Nanobody substitutions against a DUF2461 domain protein

A tryptophan on one of the target's strands met two consecutive residues of the binder's CDR3 loop, in a site where aromatic side chains lay close to charged ones. The target was a DUF2461 domain-containing protein from a Clostridiales bacterium, and the binder was a nanobody. All structures and binding outcomes here were computed, and none came from an assay.

Target sequence: MTRMFQGFTEETIRFFLDIRFHNEVSFYRAHEDEYRKHVKEPFYQFIDSLAETMLSISPDIETRPSKCLARLRRDTRFTKDKSPFRDHLWLLFRRGGEMREGSVMYWFELGPDRLVWGLGFWGQNRPAMDALRKRMEEKPQEVRKVLRQCGIPDDTLHLFGDSYQRMKPPAGMPLELAMLYPLKEIYVQRVNIPFEACYQSSLSEIVAKDFLRLKPLYLLLRSAADEGRAQLDA

Starting nanobody: QVQLVESGGGLVQPGGSLRLSCAASGFTFSKYDMNWYRQVPGQGLEWVTSIEVLGYTNYADSVKGRFTVSRDNPKSTVSLQMNSLKPEDTGVYYCMAVKGPLSREDHWGQGTQVTVSS

In silico complex, binder last:
Amino acid sequence: MTRMFQGFTEETIRFFLDIRFHNEVSFYRAHEDEYRKHVKEPFYQFIDSLAETMLSISPDIETRPSKCLARLRRDTRFTKDKSPFRDHLWLLFRRGGEMREGSVMYWFELGPDRLVWGLGFWGQNRPAMDALRKRMEEKPQEVRKVLRQCGIPDDTLHLFGDSYQRMKPPAGMPLELAMLYPLKEIYVQRVNIPFEACYQSSLSEIVAKDFLRLKPLYLLLRSAADEGRAQLDA
Amino acid sequence: QVQLVESGGGLVQPGGSLRLSCAASGFTFSKYDMNWYRQVPGQGLEWVTSIEVLGYTNYADSVKGRFTVSRDNPKSTVSLQMNSLKPEDTGVYYCMAVKGPLSREDHWGQGTQVTVSS
């Protein structure tokens, strides 16, 4: 077992600020031990601290830290910004063996200006959202029940997503579903958390509770994504 | 095209006040968390404050009680009221916008100079 998560530290945030300012391979090589000690190891401990909760949500979720944590080095082959390193990092929990694009995922992200986590898609998944829209049309009370089981949105977990401009919900759709109907993607994000929470070991408990609370929505979105994938295979 | 334009910087005496403004265009402002950073002479980049999409605010310890961040979504602006200014507050102030998931859509302004000196 790895060491218990003790909180991220100010050195974690300092490293992200320093690499943002000195985003060069030579800087990274000179500070690689600081990355490992103050960034990678705390992230690994954090992932391990959440693993039992994630497996209780679904036993097929990948929880190995090396499979969950994003690489610090960016893939810049197809980007305008050629900075070689990220100045923030994220971890993902998603079904093992699943293609990443369009997958339903829990995420946690930390940087100097961001302490965020939630549930959403890796990119967009139009077939999944179309399947969800069909469920809203045909079985609206089942979708509403999922939202109510999660207790969302509220002042801690809030629903987001960009909308199609010309997609209109059917007449008479309950307002809580009508607001979701035109979304290109849906995601839920923790809001109203003090940044200093990232320095506390209790962050694991807060995030685990939020992720567990979102289990009904995770299963709904995953089912919709599986249905959308089955359409593509037909 | 995405733009963030800061304004309201200038020279002020210690103990004085300034109000910075950041005007956003080219993106859906109301869906972004907004941040203020500063570059202090002889020091690195320092985070100052944030205001989330729903209005929750965070402040660096060095500015708590003196600075107030606010946003006006209809006008696509974020503002920073800076009171009881100290020479240590001197620097270039940047606004920055972040949106989830994974915070991949960061946008930065060009900065505005604040100088606190007698």
């Amino acid at each position: 077992m790895t060491r218990m998560f003790q909180g991220f530290t100010e050195e974690t945030i300092r490293f992200f600020l320093d690499i943002r300012f000195h985003n060069e391979v030579s800087f990274y090589r000179a500070h690689e031990d600081e990355y490992r000690k103050h960034v990678k190891e705390p992230f690994y401990q954090f992932i391990d601290s959440l693993a039992e909760t994630m497996l209780s949500i679904s036993p097929d979720i990948e929880t190995r830290p090396s499979k969950c944590l994003a690489r610090l080095r960016r893939d810049t082959r197809f980007t305008k910004d050629k900075s070689p390193f990220r100045d923030h990092l994220w971890l993902l929990f998603r079904r093992g063996g699943e293609m990443r694009e369009g997958s339903v995922m829990y995420w946690f992200e930390l940087g100097p200006d961001r302490l965020v986590w939630g549930l959403g898609f890796w990119g967009q998944n139009r077939p999944a959202m179309d399947a969800l829209r069909k469920r809203m049309e045909e079985k609206p009370q089942e979708v509403r029940k999922v939202l109510r089981q999660c207790g969302i949105p509220d002042d801690t977990l809030h629903l987001f997503g960009d909308s199609y401009q010309r997609m209109k919900p059917p007449a008479g759709m309950p307002l809580e579903l009508a607001m979701l109907y035109p979304l290109k993607e849906i995601y839920v994000q923790r809001v109203n958390i003090p940044f200093e929470a990232c320095y506390q070991s209790s962050l694991s408990e807060i995030v685990a509770k939020d992720f567990l609370r979102l289990k009904p929505l995770y299963l709904l979105l995953r089912s919709a994504a599986d249905e959308g994938r089955a359409q593509l295979d037909a | 095209q995405v733009q963030l334009v800061e304004s309201g910087g200038g020279l002020v005496q210690p103990g004085g006040s300034l109000r910075l403004s950041c005007a956003a265009s080219g993106f859906t402002f109301s869906k972004y968390d907004m941040n203020w950073y500063r570059q202090v002479p002889g020091q690195g980049l320092e985070w100052v404050t944030s205001i989330e999409v729903l209005g929750y605010t965070n402040y660096a310890d060095s500015v708590k009680g003196r600075f107030t961040v606010s946003r006006d979504n209809p006008k696509s602006t974020v503002s920073l009221q800076m009171n009881s200014l100290k020479p240590e507050d001197t620097g270039v102030y940047y606004c920055m916008a972040v949106k989830g998931p994974l915070s991949r859509e960061d946008h930065w302004g060009q900065g505005t100079q604040v100088t606190v000196s007698s």

Numbering runs sequentially along each chain, without an antibody scheme. Every substitution was made in the binder, on the running best.

Trial 1. Pro101Glu was predicted to destabilize the complex greatly. The CDR3 proline had rested against target Trp107 and Tyr187, and the variant had no reliable pose. A flexible, charged side chain probably suited these aromatic rings poorly, and the loop also lost proline's rigidity.

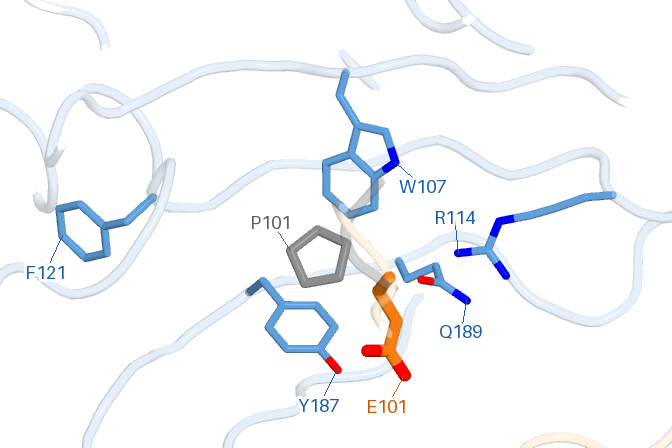
Pro101Glu near target Trp107 and Tyr187, with the old side chain gray, the new one orange and target residues blue. Throughout, dashed lines are the polar contacts of just the one model drawn; the text counts only contacts that most of the models share.

Trial 2. The binder with Glu52Ser and Ser103Asp was expected to bind far less avidly than the running best. Glu52 in CDR2 had hydrogen-bonded to the backbone of target Asn192, and the backbone of Ser103 in CDR3 to target Glu109. No dependable pose emerged. Aspartate may have repelled Glu109, although neither change was tested alone.

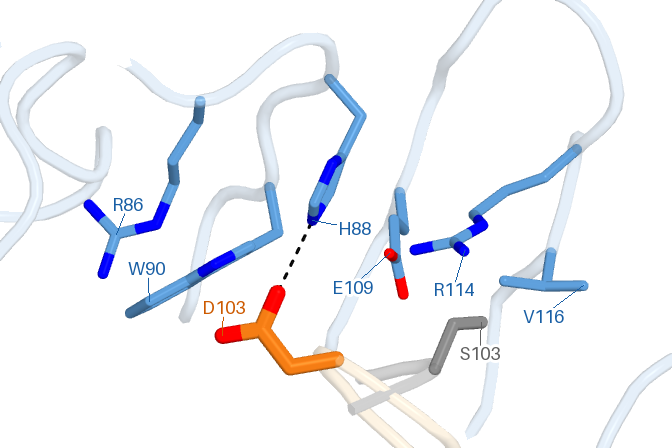
Ser103Asp near target His88, Glu109 and Arg114.

Trial 3. Checked in silico, Tyr56Ser with Arg104Lys looked like a downgrade. Tyr56 in CDR2 had covered target Asn192, Ile193 and Pro194, while Arg104 in CDR3 had leaned on target Trp122. The new pose was uncertain. Lysine kept the charge, but serine presumably could not replace the ring's broad surface.

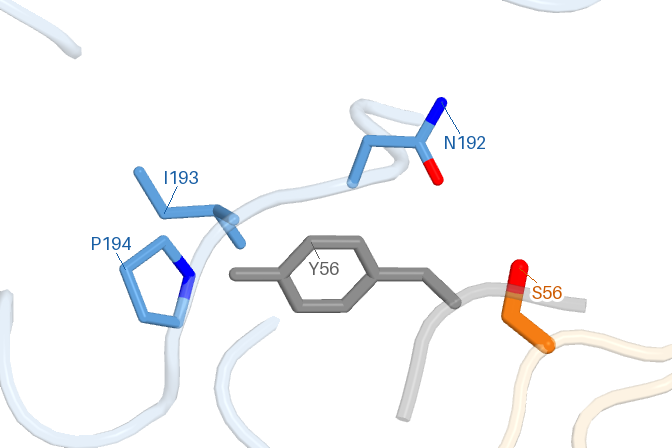
Tyr56Ser beside target Asn192, Ile193 and Pro194.

Trial 4. The binder bearing Glu52Gly and Asn58Gly greatly underperformed the running best in the prediction. These CDR2 side chains had hydrogen-bonded to the target backbone at Asn192 and Phe195, respectively. Glycines could supply neither bond and may have loosened the loop, which could explain the unsettled pose.

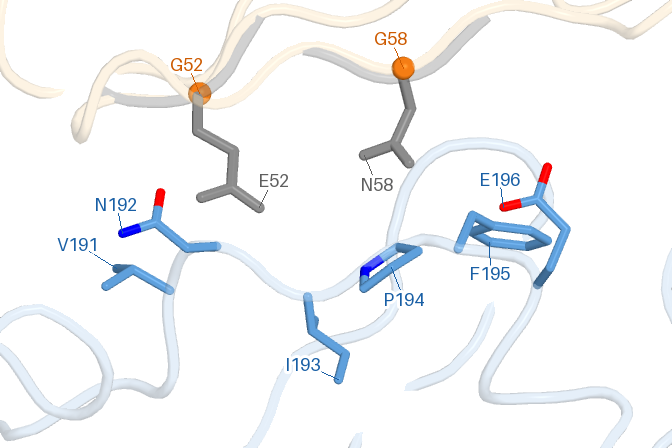
Glu52Gly and Asn58Gly laid onto the earlier pose, near target Asn192 and Phe195.

Trial 5. Leu54Ser with Tyr56Arg was computed to destabilize the complex severely. Leu54 in CDR2 had touched target His158 and Val191, next to the stretch covered by Tyr56. The variant could not be placed reliably, perhaps because polar groups replaced much of the loop's nonpolar surface.

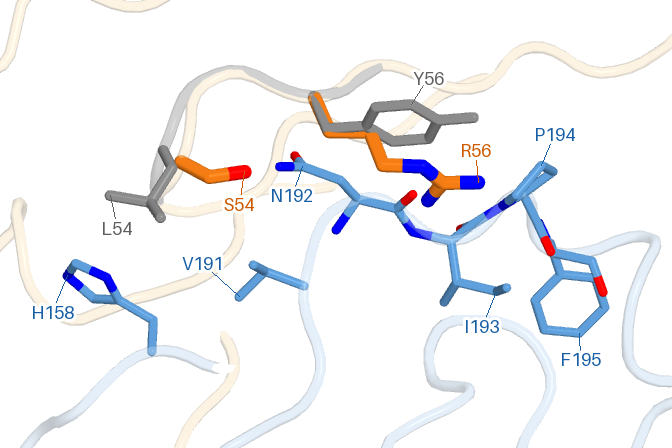
Leu54Ser and Tyr56Arg laid onto the earlier pose, near target His158, Val191 and Pro194.

Trial 6. With Asn35Lys and Ser103His, predicted binding was much weaker than for the running best. Asn35 in CDR1 had only grazed target Asp113, and Ser103 had bonded to target Glu109 through its backbone. Lysine might have paired with the aspartate, but no trustworthy pose formed, and the old contacts did not explain why.

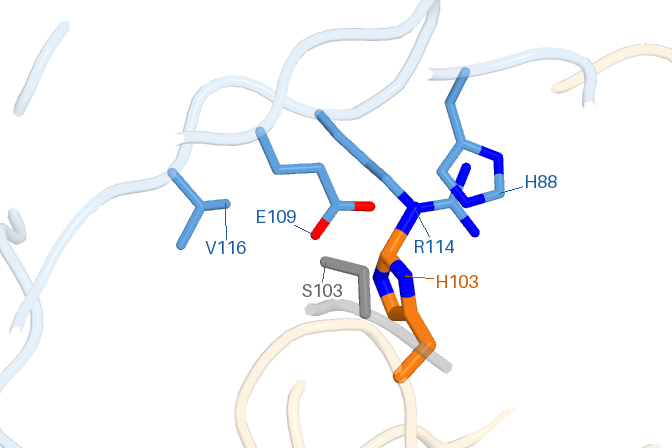
Ser103His near target His88, Glu109 and Arg114.

Trial 7. Tyr56Thr with Pro101Ile looked like a major downgrade in silico. The pair removed the ring lying along target Asn192 to Pro194 and the proline against target Trp107 and Tyr187, leaving the pose in doubt. Isoleucine was still nonpolar, so shape may have mattered, but the loss of tyrosine confounded that reading.

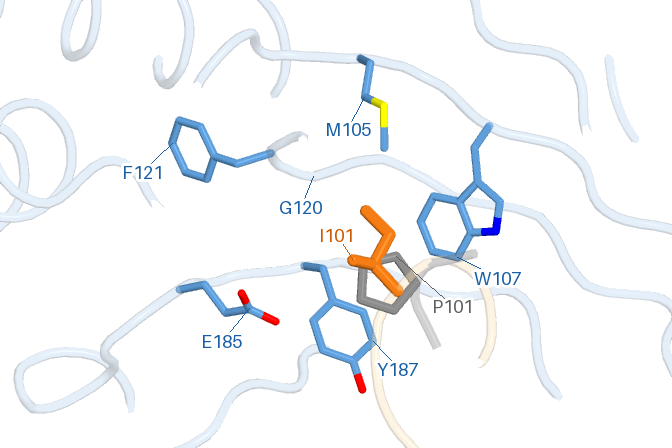
Pro101Ile near target Met105, Trp107 and Tyr187.

Trial 8. The binder bearing Asn35Phe and Pro101Asp fell far below the running best in the calculation, with no credible pose. Phenylalanine added bulk near target Asp113. Aspartate, like the earlier glutamate, probably made a poor partner for target Trp107 and Tyr187.

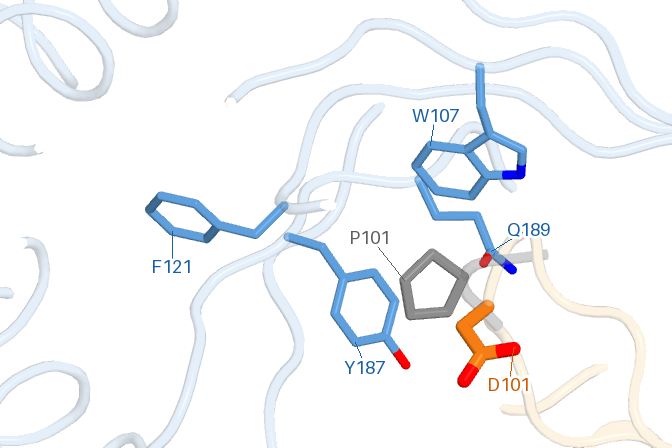
Pro101Asp laid onto the earlier pose, near target Trp107 and Tyr187.

Trial 9. Tyr56Leu with Val98Phe was predicted to weaken the complex sharply. Val98 in CDR3 had lain against target Arg114, and Tyr56 along target Asn192 to Pro194. The pose was unresolved. Phenylalanine may have crowded the arginine, or leucine may have matched the target loop less well than a flat ring.

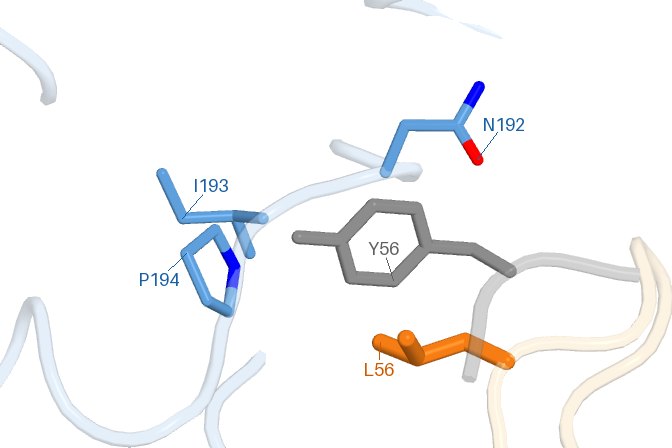
Tyr56Leu beside target Asn192, Ile193 and Pro194.

Trial 10. The binder with Ser103Gln and Arg104Asp was expected to bind far more avidly, and became the running best. The backbone hydrogen bond at position 103 moved from target Glu109 to His88. Position 104 exchanged its contact with target Trp122 for a salt bridge to Arg86, and binder Glu105 paired with target Arg74. Binder Lys31 and Lys99 lost their bonds to target Gly161 and Asp162. The charge reversal plausibly suited the nearby arginines, although glutamine may have shared the credit.

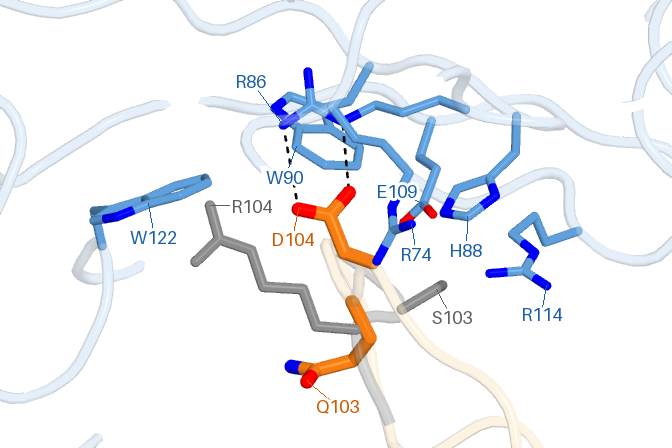
Ser103Gln and Arg104Asp near target Arg74, Arg86, His88 and Trp122.

Trial 11. In silico, Asn58Met with Gly100Met looked like a step down. Met58 still touched target Phe195 but lost the hydrogen bond to its backbone. In CDR3, Gly100 had only brushed target Tyr187, whereas Met100 reached target Arg114 and Val116. Binder Glu105 also lost its salt bridge to target Arg74, so the polar losses may have outweighed the added packing.

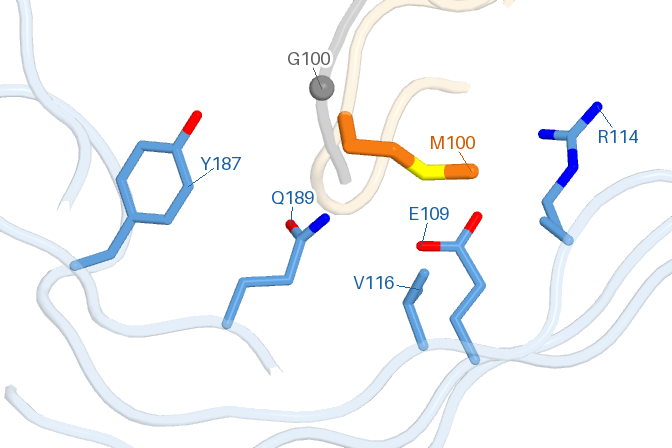
Gly100Met near target Arg114, Val116 and Tyr187.

Trial 12. The binder bearing Asp104Asn underperformed the running best in the prediction. The salt bridge to target Arg86 became a hydrogen bond. Since the two side chains were nearly the same size, this single change pointed to the value of the negative charge.

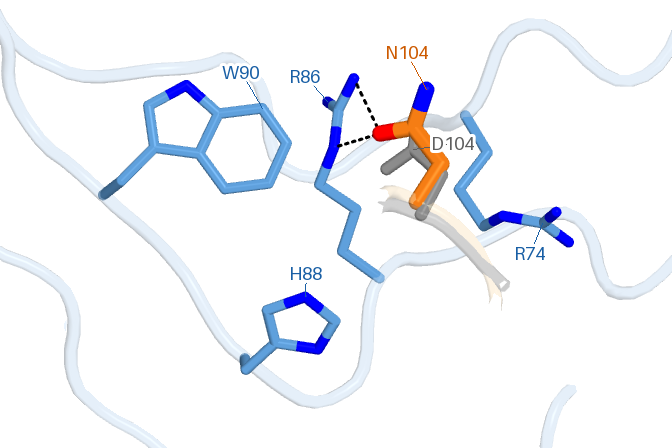
Asp104Asn near target Arg74 and Arg86.

Trial 13. Gly100Phe with Asp106Trp was computed to destabilize the complex greatly, and gave no reliable pose. Asp106 in CDR3 had formed a salt bridge with target Arg114, despite lying near target Asp87 and Asp113. Tryptophan removed that charge, and two new rings may have overfilled the space around the arginine.

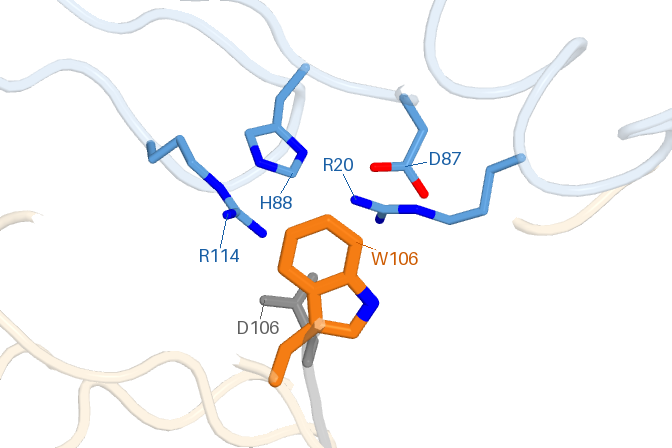
Asp106Trp laid onto the earlier pose, near target Arg20, Asp87 and Arg114.

Trial 14. The binder with Glu52Gln and Asp106Glu was predicted to bind more avidly, and became the running best. Position 52 stayed marginal, skimming target Val191 instead of Asn192. The longer Glu106 kept the bridge to target Arg114 and was no longer close to Asp113, though still near Asp87. Binder Asn35 gained a hydrogen bond to Asp113, while Tyr56 lost some packing. Reduced repulsion was a possible cause, but the two changes were never separated.

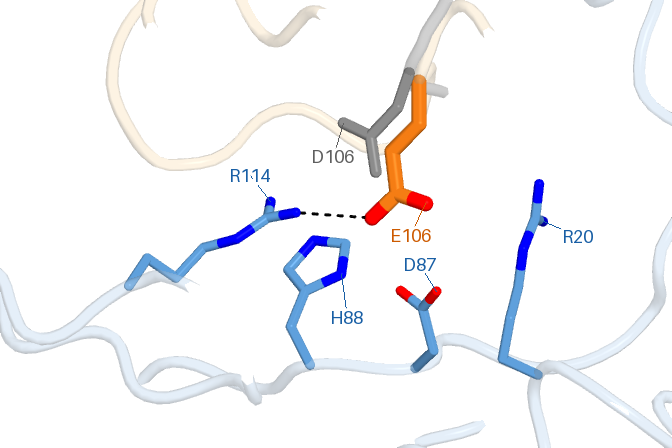
Asp106Glu near target Arg20, Asp87 and Arg114.

Trial 15. Checked in silico, Gly100Leu looked like an upgrade, and it was carried forward. Where glycine had scarcely met target Tyr187, leucine settled against target Arg114 and Val116, while binder Val98 gave up its contact with that arginine. Leucine probably filled spare room. Methionine had reached the same residues, but in an earlier design and alongside Asn58Met, so the two could not be compared directly.

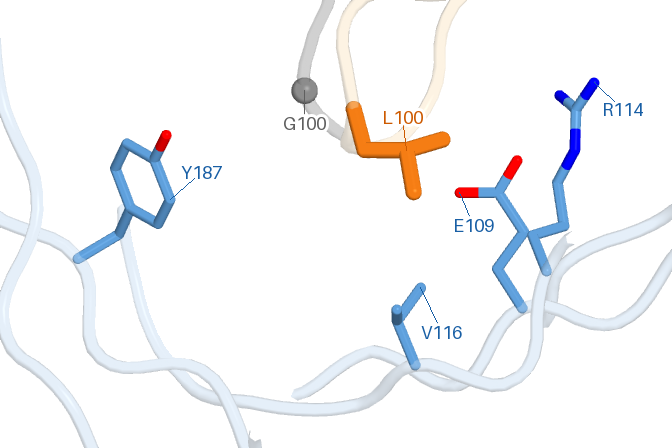
Gly100Leu near target Arg114, Val116 and Tyr187.

Trial 16. The binder bearing Ser50Phe and Asp104Leu was modelled as far inferior to the running best, and its pose was uncertain. Ser50 in CDR2 had lightly touched target Asp113, where a ring may not have fitted. Leucine could not keep the salt bridge to target Arg86, whose value Asp104Asn had already suggested.

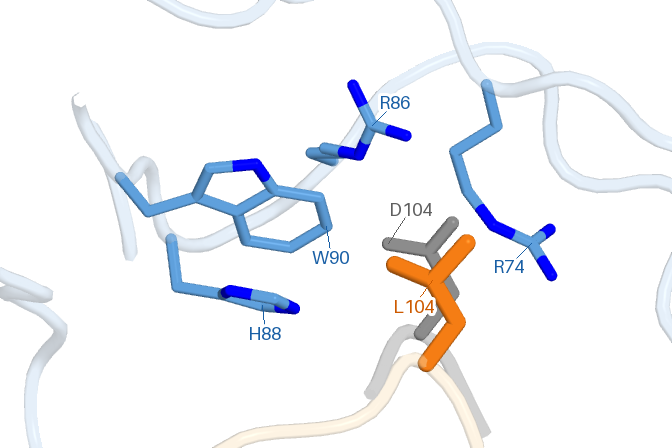
Asp104Leu laid onto the earlier pose, near target Arg74 and Arg86.

Trial 17. Tyr56Trp with Leu100Tyr was predicted to destabilize the complex severely. Tyr56 had lain along target Asn192 to Pro194, and Leu100 against target Arg114 and Val116. No convincing pose remained. Either larger side chain could have exceeded the available space.

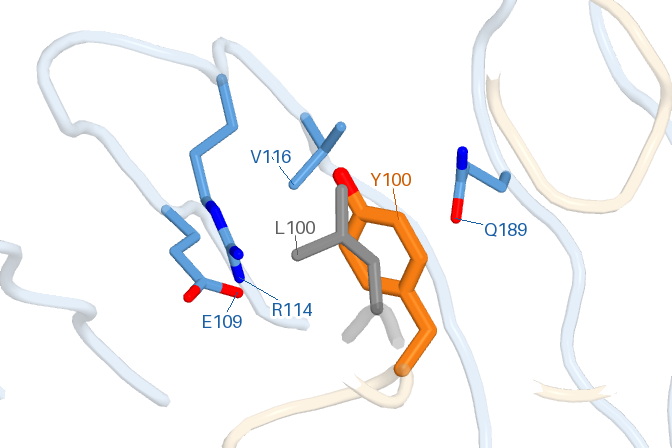
Leu100Tyr near target Glu109, Arg114 and Val116.

The overall best was the design from trial 15, carrying Glu52Gln, Gly100Leu, Ser103Gln, Arg104Asp and Asp106Glu. Its predicted binding was far better than the start's, with a confidently modelled interface.

Final nanobody: QVQLVESGGGLVQPGGSLRLSCAASGFTFSKYDMNWYRQVPGQGLEWVTSIQVLGYTNYADSVKGRFTVSRDNPKSTVSLQMNSLKPEDTGVYYCMAVKLPLQDEEHWGQGTQVTVSS

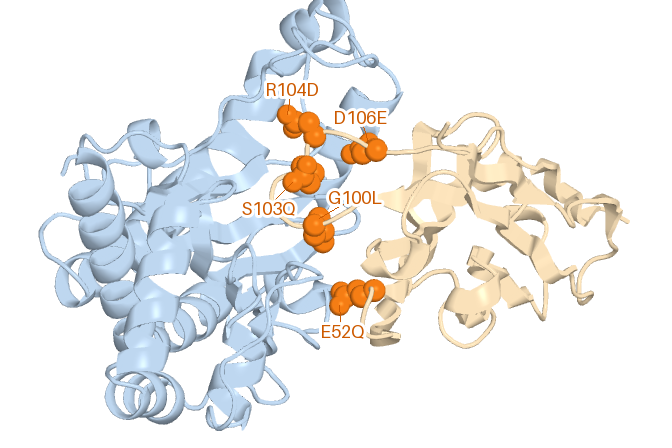
The whole final complex, with the target pale blue, the binder pale orange and side chains that differ from the start as orange spheres.

The predictions favored a CDR3 with a nonpolar tip followed by acidic residues. At the tip, binder Leu100 met target Arg114 and Val116, and Pro101 met Trp107 and Tyr187. Binder Leu102, never varied, sat among target Trp90, Leu92, Met105, Trp107 and Trp122. Beyond it, binder Gln103 bonded through its backbone to target His88, Asp104 paired with Arg86, and Glu106 with Arg20 and Arg114. Single substitutions supported leucine at 100, proline at 101 and a negative charge at 104.

In CDR2, the predictions favored keeping nonpolar Leu54 against target His158, Phe160 and Val191, aromatic Tyr56 along Asn192 to Pro194, and Asn58 as a hydrogen-bond partner for the Phe195 backbone. Untested framework residues, including Tyr37, Leu45 and Trp47, completed the interface around target Leu17, Arg20 and Asp113. The predictions argued against an acid at binder position 101 and against neutralizing 104. Replacing Tyr56, or placing rings at 35, 50, 98, 100 or 106, also fared poorly, though that evidence came only from paired substitutions.